# Designing a minibinder against archaeal thioredoxin

Target, archaeal thioredoxin: MNQQHGNKGEAKGEPIHLDVQAFKEVVKNSEQPVFIDFWAPWCAPCRMTAPIVEDLAEDFKGKVVVGKLNLEEDNNRSIAQKYQVSAIPTFLVFKNGKPVERIIGARNKEAFKETIQKHL

Starting binder: QSEKKEIAKQIFANVDSAEDYVKEVKKAKDLKKAKKLVKRFIDILESYAKYLSPEEREEFKRKLKKIKKLVEQ

Modelled complex:
């Protein structure tokens, strides 16, 4: 599987592509903050923020787990519903298994960094 | 308030993006795929209606109907 062989995301500072099981494991078990990008291929603003999410993963390598949930894959819509995602892209920061930040819509990199840094 | 306006703006951007995406799939003449996408998009987009004012919901309904028509013809 890609996540077992392609890297832990931390080795290269790349976002982890999550399904429902991986989302639950990462959010429940991570001792570091978890930044999750809720997106879909049909969402143009989501595609435009993808490079910023890549940069965040690299910048917070070893400090923040960065994950992406594609709403068109697996049962990822169930996760979006559980956390009341009202539009995409939406970004949640989890700490100790609980959401601590919600960002609705695209932002520049510095806005994301400021939000994440509150929880380091 | 300004947070509600921002949420509504994002919802309508999602609708517009979904419409454009369906049009691109139709250009590739894959109507079966386009119909599946509309069905999936509509479920997601309709779940956003509760975050809209009554006035915004009327425009939202018109835009969703437009997307549905892209695959009915």
């Amino acid at each position: 599987m890609n996540q077992q062989h392609g890297n832990k995301g931390e080795a290269k500072g790349e976002p982890i592509h999550l399904d429902v099981q991986a989302f639950k494991e990462v959010v429940k078990n991570s001792e570091q903050p978890v930044f999750i990008d809720f997106w879909a291929p049909w969402c143009a603003p989501c595609r435009m923020t993808a490079p910023i999410v890549e940069d965040l993963a690299e910048d917070f390598k070893g400090k923040v787990v960065v994950g992406k949930l594609n709403l068109e894959e697996d049962n990822n819509r169930s996760i979006a519903q559980k956390y009341q995602v009202s539009a995409i892209p939406t970004f949640l920061v989890f700490k100790n298994g609980k959401p601590v930040e919600r960002i609705i819509g695209a932002r520049n990199k510095e806005a994301f960094k400021e939000t994440i840094q509150k929880h380091l | 308030q300004s947070e509600k306006k921002e949420i509504a703006k994002q919802i309508f951007a999602n609708v517009d993006s979904a419409e454009d995406y369906v049009k691109e799939v139709k250009k590739a003449k894959d109507l079966k795929k386009a119909k599946k996408l509309v069905k999936r998009f509509i479920d997601i987009l309709e779940s956003y209606a509760k975050y809209l004012s009554p006035e915004e919901r009327e425009e939202f309904k018109r835009k969703l109907k437009k997307i549905k028509k892209l695959v009915e013809q």

Nothing here is measured: every structure and every effect on binding is a computed prediction.

## S17D + I44L

Q: The template, meaning the best design so far, is the starting binder. Describe the change in predicted affinity resulting from S17D + I44L.

A: Predicted affinity falls. The mutations add a negative charge to helix 1 and reshape a hydrophobic side chain on helix 2. Neither template nor candidate has a reliable modelled pose, so contacts cannot explain the drop.

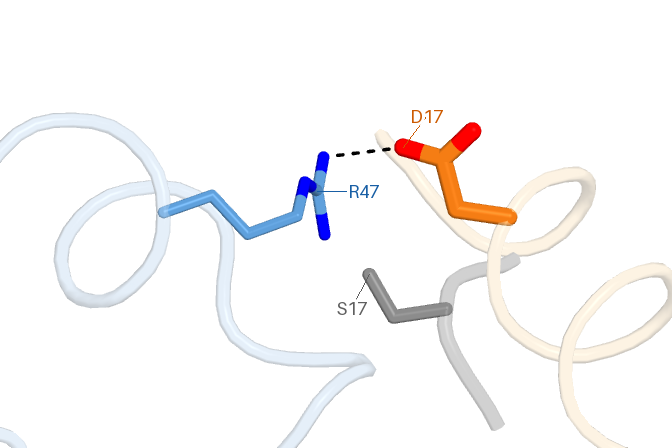
S17D near target Arg47, with the old binder laid onto the new pose; old side chains are gray, new ones orange and target residues blue. The close-ups each come from a single predicted structure, whose polar contacts are dashed; the text follows the consensus of the predictions, so the two can differ.

## A18L + F41E

Q: Evaluate A18L + F41E: better binder, worse binder, or equivalent?

A: A worse binder, as predicted. Helix 1 gains hydrophobic bulk, while helix 2 trades an aromatic ring for a carboxylate, which is costly to bury. With both poses uncertain, the cause stays open.

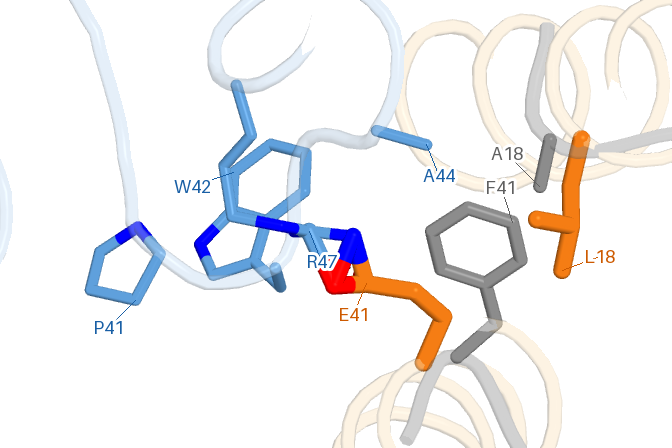
F41E and A18L with target Pro41, Trp42, Ala44 and Arg47, the old binder laid onto the new pose.

## I11M + R40Q + D43N

Q: Evaluate the effect of I11M + R40Q + D43N on the binder's affinity for the target.

A: Computed affinity decreases. Helix 1 receives a flexible methionine, and two charges on helix 2 become neutral amides. Again there is no dependable interface to interpret.

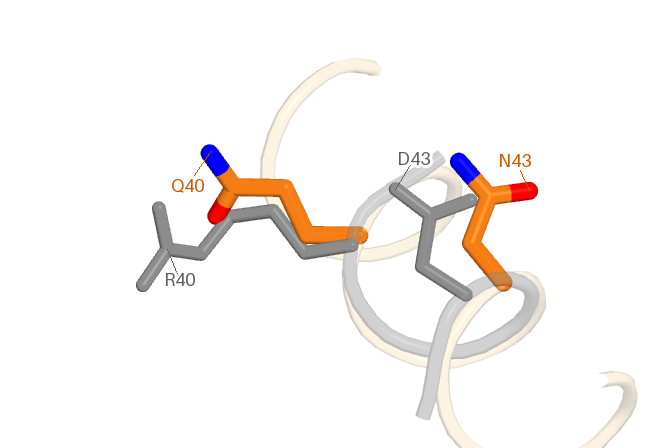
R40Q and D43N, with the old binder laid onto the new pose and no target residue near enough to draw.

## N14E + Y21L + L45M

Q: How would N14E + Y21L + L45M change the interaction with the target?

A: It is predicted to weaken it. Helix 1 gains an acid and loses a ring, and helix 2 swaps leucine for methionine. The placement remains unresolved, and the starting binder stays the template.

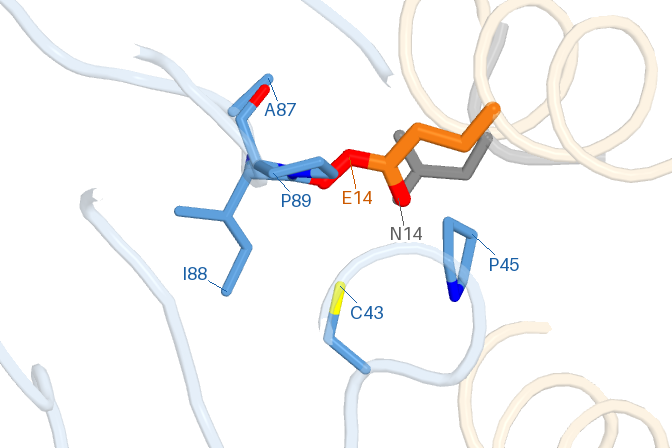
N14E with target Cys43, Pro45, Ala87 and Ile88, the old binder laid onto the new pose.

## E6Q + I44F + Y48S

Q: Describe the change in predicted affinity resulting from E6Q + I44F + Y48S.

A: Predicted affinity rises sharply, and a defined pose emerges. On binder helix 2, Phe44 rests against target Trp42, Leu71, Ala87 and Ile88, while Ser48 hydrogen-bonds to the backbone of target Ser86. On helix 1, Gln6 only grazes target Ile104 and Arg107.

A broad, nonpolar ring suits this hydrophobic patch and plausibly anchors the binder, though no mutation is tested alone. All three carry forward into the new template.

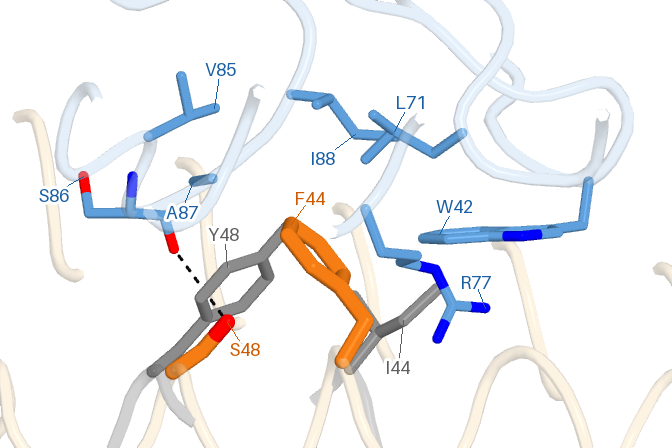
I44F and Y48S with target Trp42, Leu71, Ser86, Ala87 and Ile88.

## Q10A + K29G

Q: Evaluate Q10A + K29G: better binder, worse binder, or equivalent?

A: A better binder, by prediction. In the template, Gln10 on helix 1 lies against target Ala87, Ile88, Ile104 and Gly105 and hydrogen-bonds to the Ile88 backbone. Ala10 merely brushes Ala87 and Ile104. Binder position 29, in a loop, has no lasting target contact as lysine or glycine.

The lost contacts do not explain the gain. Alanine may let the helix settle more comfortably, or glycine may ease the loop. Both mutations join the template.

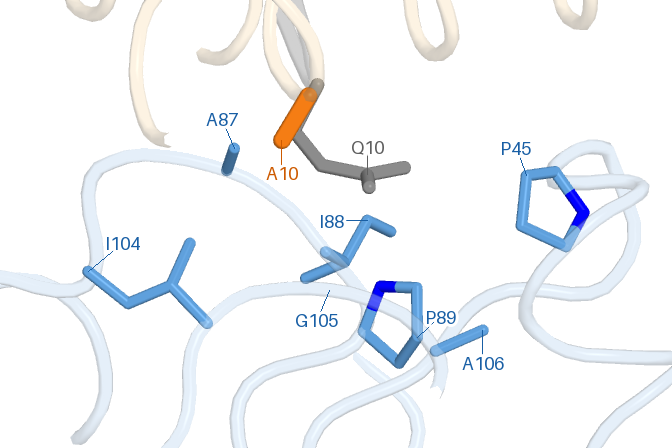
Q10A with target Ala87, Ile88, Ile104 and Gly105.

## A10Q + F44M + I67L

Q: Evaluate the effect of A10Q + F44M + I67L on affinity for the target.

A: Predicted affinity decreases greatly. Binder Phe44 touches target Trp42, Leu71, Arg77, Ala87 and Ile88, whereas Met44 keeps only Trp42. The restored Gln10 now meets target Pro45, Gly105 and Ala106, hydrogen-bonding to the Ala106 backbone. Position 67, on helix 3, stays off the interface.

Helix 1 appears to shift: binder Glu3 gains a salt bridge to target Arg107, but Asn14 loses its packing on target Ala87 and Ile88. Methionine may be a poor replacement for the ring's flat surface.

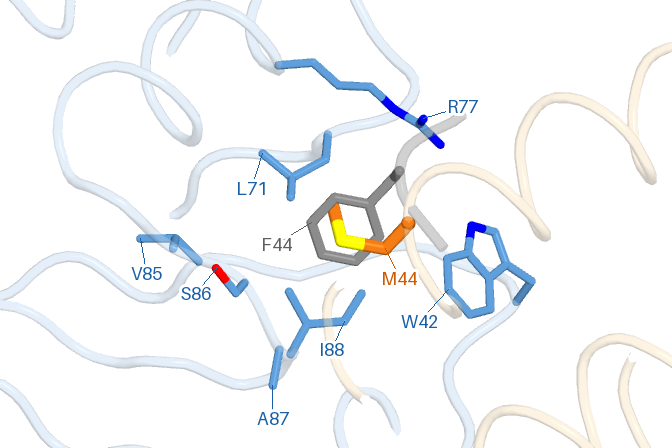
F44M with target Trp42, Leu71, Arg77, Ala87 and Ile88.

## N14W + R40K + F44Q

Q: How would N14W + R40K + F44Q change the interaction?

A: It is expected to weaken it severely, and the pose becomes uncertain. In the template, binder Asn14 sits against target Trp42, Ala87 and Ile88, with a hydrogen bond to the Ile88 backbone. Binder Arg40, on helix 2, forms a salt bridge and a hydrogen bond with target Glu72.

Tryptophan may crowd position 14, lysine offers fewer hydrogen-bonding options than arginine, and Gln44 brings a polar group to the hydrophobic patch. Any of these could contribute.

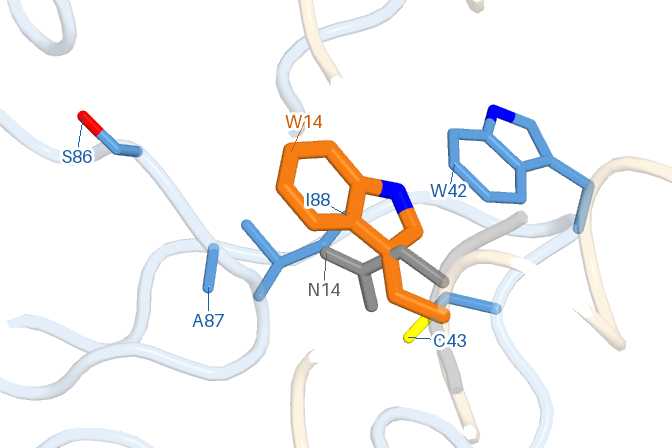
N14W with target Trp42, Cys43, Ala87 and Ile88.

## N14E + S17R + A18D

Q: Describe the change in predicted affinity resulting from N14E + S17R + A18D.

A: Predicted affinity falls steeply, leaving no trustworthy pose. In the template, binder Asn14 and Ala18 both touch target Trp42, while Ser17 contacts target Cys43 and hydrogen-bonds to the target's Ala44 backbone. Three charges on this close-fitting face of helix 1 probably give up contact with water for little in return.

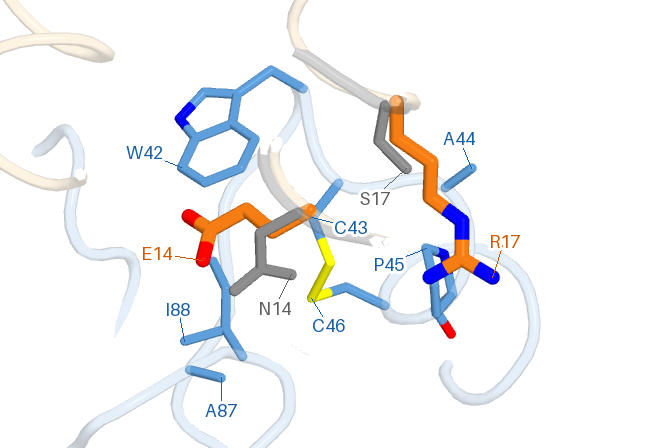
N14E and S17R with target Trp42, Cys43, Ala44 and Ile88, the candidate laid onto the template's pose.

## R40E + F41H + L45I

Q: Evaluate R40E + F41H + L45I: better binder, worse binder, or equivalent?

A: A far worse binder, as modelled. At binder position 40, the salt bridge to target Glu72 gives way to two negative charges side by side. His41 and Ile45 retain their predecessors' contact with target Trp42, and His41 adds hydrogen bonds to Trp42 and Glu72.

Repulsion is a likely culprit, though burying a more polar ring may also cost something. Extra hydrogen bonds do not guarantee a better design.

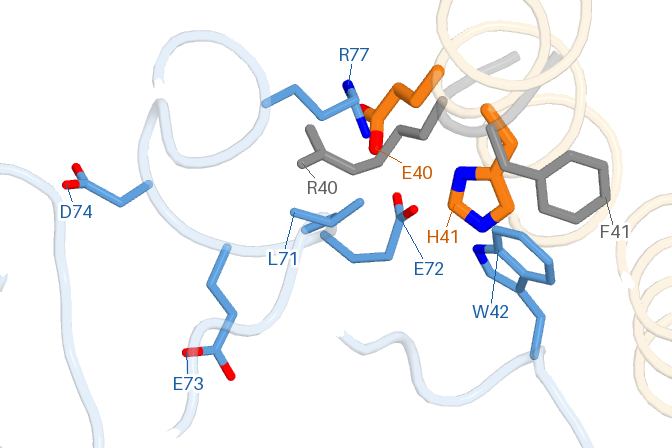
R40E and F41H with target Trp42, Glu72, Asp74 and Arg77.

## Y21R + F44Q + K61L

Q: Evaluate the effect of Y21R + F44Q + K61L on affinity for the target.

A: Computed affinity decreases sharply, and the binder has no settled placement. The template's Tyr21, on helix 1, covers target Pro41 and Trp42, while Lys61, on helix 3, makes no consistent contact. Replacing both Tyr21 and Phe44 with polar side chains probably removes much of the hydrophobic fit.

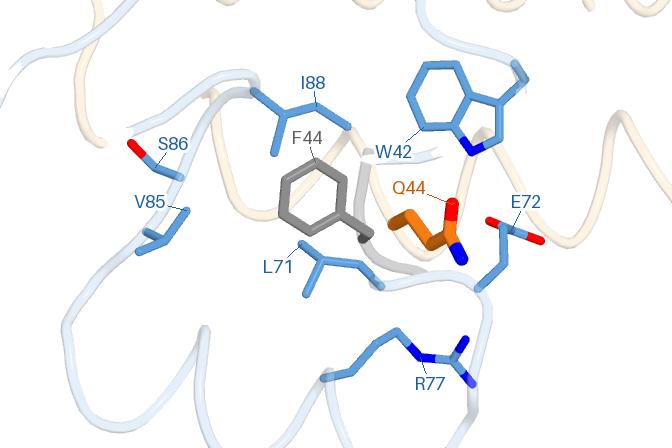
F44Q with target Trp42, Leu71, Arg77 and Ile88.

## R40Q + F41Y + F44K

Q: How would R40Q + F41Y + F44K change the interaction?

A: It is predicted to weaken it greatly. Binder Lys44 gives up the hydrophobic patch and lies against target Arg77, a like charge. Gln40 only skims target Glu72, without a salt bridge. Tyr41 keeps the contact with target Trp42 and adds a hydrogen bond, which apparently cannot offset those losses.

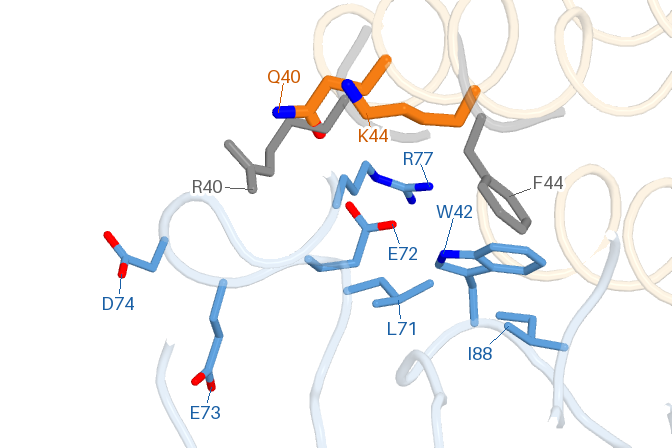
F44K and R40Q with target Trp42, Leu71, Glu72 and Arg77.

## A18W + F44Y + L45W

Q: Describe the change in predicted affinity resulting from A18W + F44Y + L45W.

A: Predicted affinity falls a long way, and no clear pose survives. All three original binder residues touch target Trp42, and all three grow. Two tryptophans may overfill that space, and the Tyr44 hydroxyl may suit the nonpolar patch poorly.

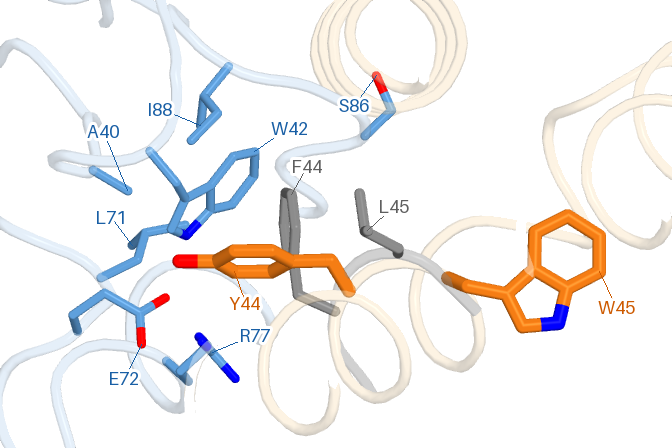
F44Y and L45W with target Trp42, Leu71 and Ile88, the candidate laid onto the template's pose.

## A18G + R40K

Q: Evaluate A18G + R40K: better binder, worse binder, or equivalent?

A: A much worse binder, by prediction. Binder Gly18 loses alanine's contact with target Trp42. Lys40 drops the bonds to target Glu72 and makes only glancing contact with Arg77. Binder Ser17 and Tyr21 also lose touch with target Cys43 and Pro41, respectively.

Glycine may loosen helix 1, and positive charge alone does not seem to reproduce arginine's interactions.

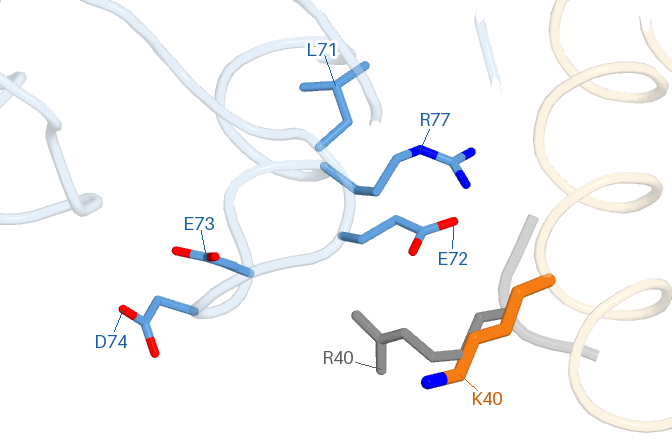
R40K with target Glu72, Asp74 and Arg77.

## K4E + N14M + L37F

Q: Evaluate the effect of K4E + N14M + L37F on affinity for the target.

A: Predicted affinity increases. Binder Met14 gives up asparagine's backbone hydrogen bond but still contacts target Trp42, Ala87 and Ile88, now with a nonpolar side chain. On helix 2, Phe37 reaches Trp42, which Leu37 does not steadily touch. Position 4, on helix 1, stays clear of the target.

Nearby contacts rearrange. Binder Phe41 gains target Leu71 and Arg77, Phe44 exchanges Trp42 for Ser86, and Ser48 loses its hydrogen bond. Better hydrophobic coverage may explain the gain, though the credit cannot be divided. All three mutations enter the template.

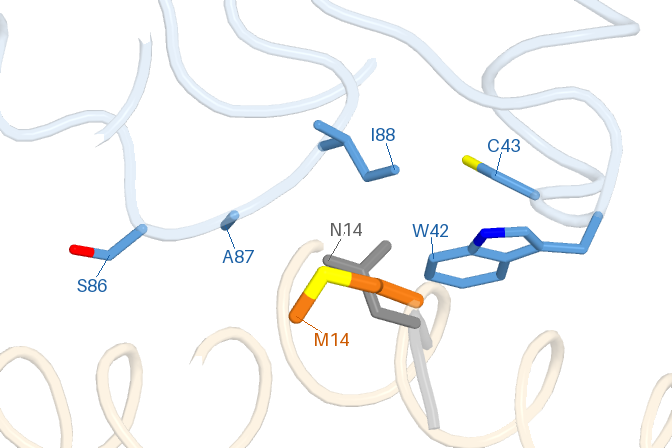
N14M with target Trp42, Cys43, Ala87 and Ile88.

## Y21T + R40Q + F41Y

Q: How would Y21T + R40Q + F41Y change the interaction?

A: It is expected to weaken it drastically, with the pose left in doubt. In this template, binder Tyr21 touches target Trp42, Arg40 forms salt bridges with Glu72 and Asp74, and Phe41 contacts Trp42, Leu71, Glu72 and Arg77. Threonine offers less surface, glutamine cannot form salt bridges, and tyrosine adds a hydroxyl in close quarters. Each could matter.

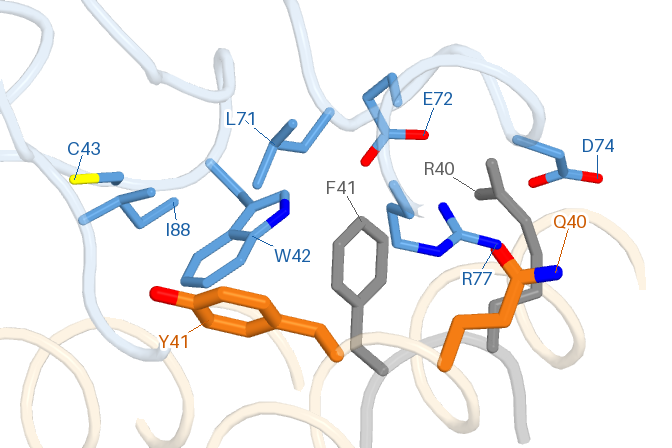
F41Y and R40Q with target Trp42, Glu72, Asp74 and Arg77, the candidate laid onto the template's pose.

## I7M + A18Y + L45M

Q: Describe the change in predicted affinity resulting from I7M + A18Y + L45M.

A: Predicted affinity falls sharply. On helix 1, Met7 keeps isoleucine's contact with target Ile104 and adds Ser86. Binder Tyr18 still touches target Trp42, while Met45 loses leucine's faint contact there.

Binder Phe44 regains Trp42, but Met14 and Ser17 both lose it, and Ser17 also leaves target Cys43. The bulky Tyr18 may push helix 1 out of position. The template is retained.

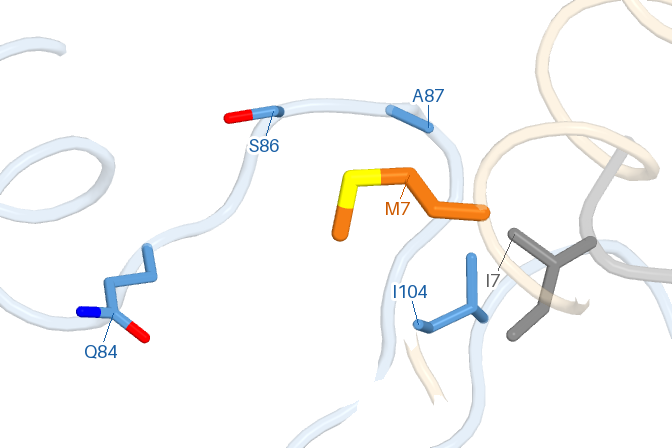
I7M with target Gln84, Ser86, Ala87 and Ile104.

## What this target wants from a binder

The best design carries K4E + E6Q + Q10A + N14M + K29G + L37F + I44F + Y48S. It has a confident modelled interface and is predicted to bind far better than the starting binder.

Final binder: QSEEKQIAKAIFAMVDSAEDYVKEVKKAGDLKKAKKFVKRFIDFLESSAKYLSPEEREEFKRKLKKIKKLVEQ

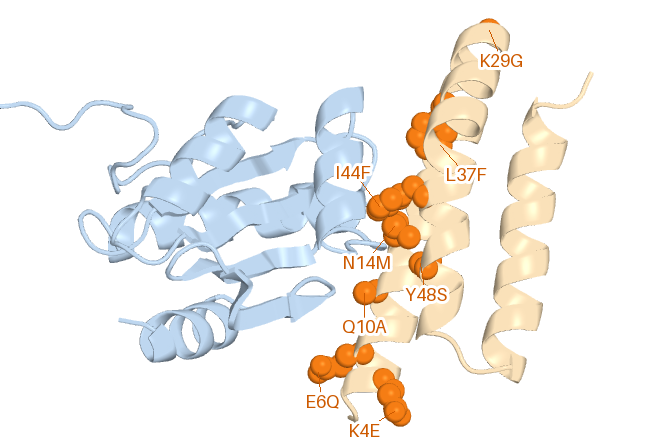
The final complex, with the target pale blue, the binder pale orange and side chains that differ from the start as orange spheres.

Every candidate combines mutations, so preferences at single positions are inferences. The predictions favor a largely hydrophobic surface around target Trp42, built from binder Met14, Ala18, Tyr21, Phe37 and Phe41. Binder Phe44 covers the neighboring Leu71, Ala87 and Ile88, while Ile7 and Tyr51 meet target Ile104.

They also favor small side chains at binder positions 10, 17 and 18, with Ser17 hydrogen-bonding to the target's Ala44 backbone. Arginine at position 40 pairs with target Glu72 and Asp74, despite the nearby Arg77.

The predictions argue against charges at binder positions 14, 17 and 18, glycine or bulky rings at 18, losing the ring at 21, and replacing Arg40, even with lysine. At position 44, they favor phenylalanine: candidates carrying methionine, glutamine, lysine or tyrosine there all fare far worse.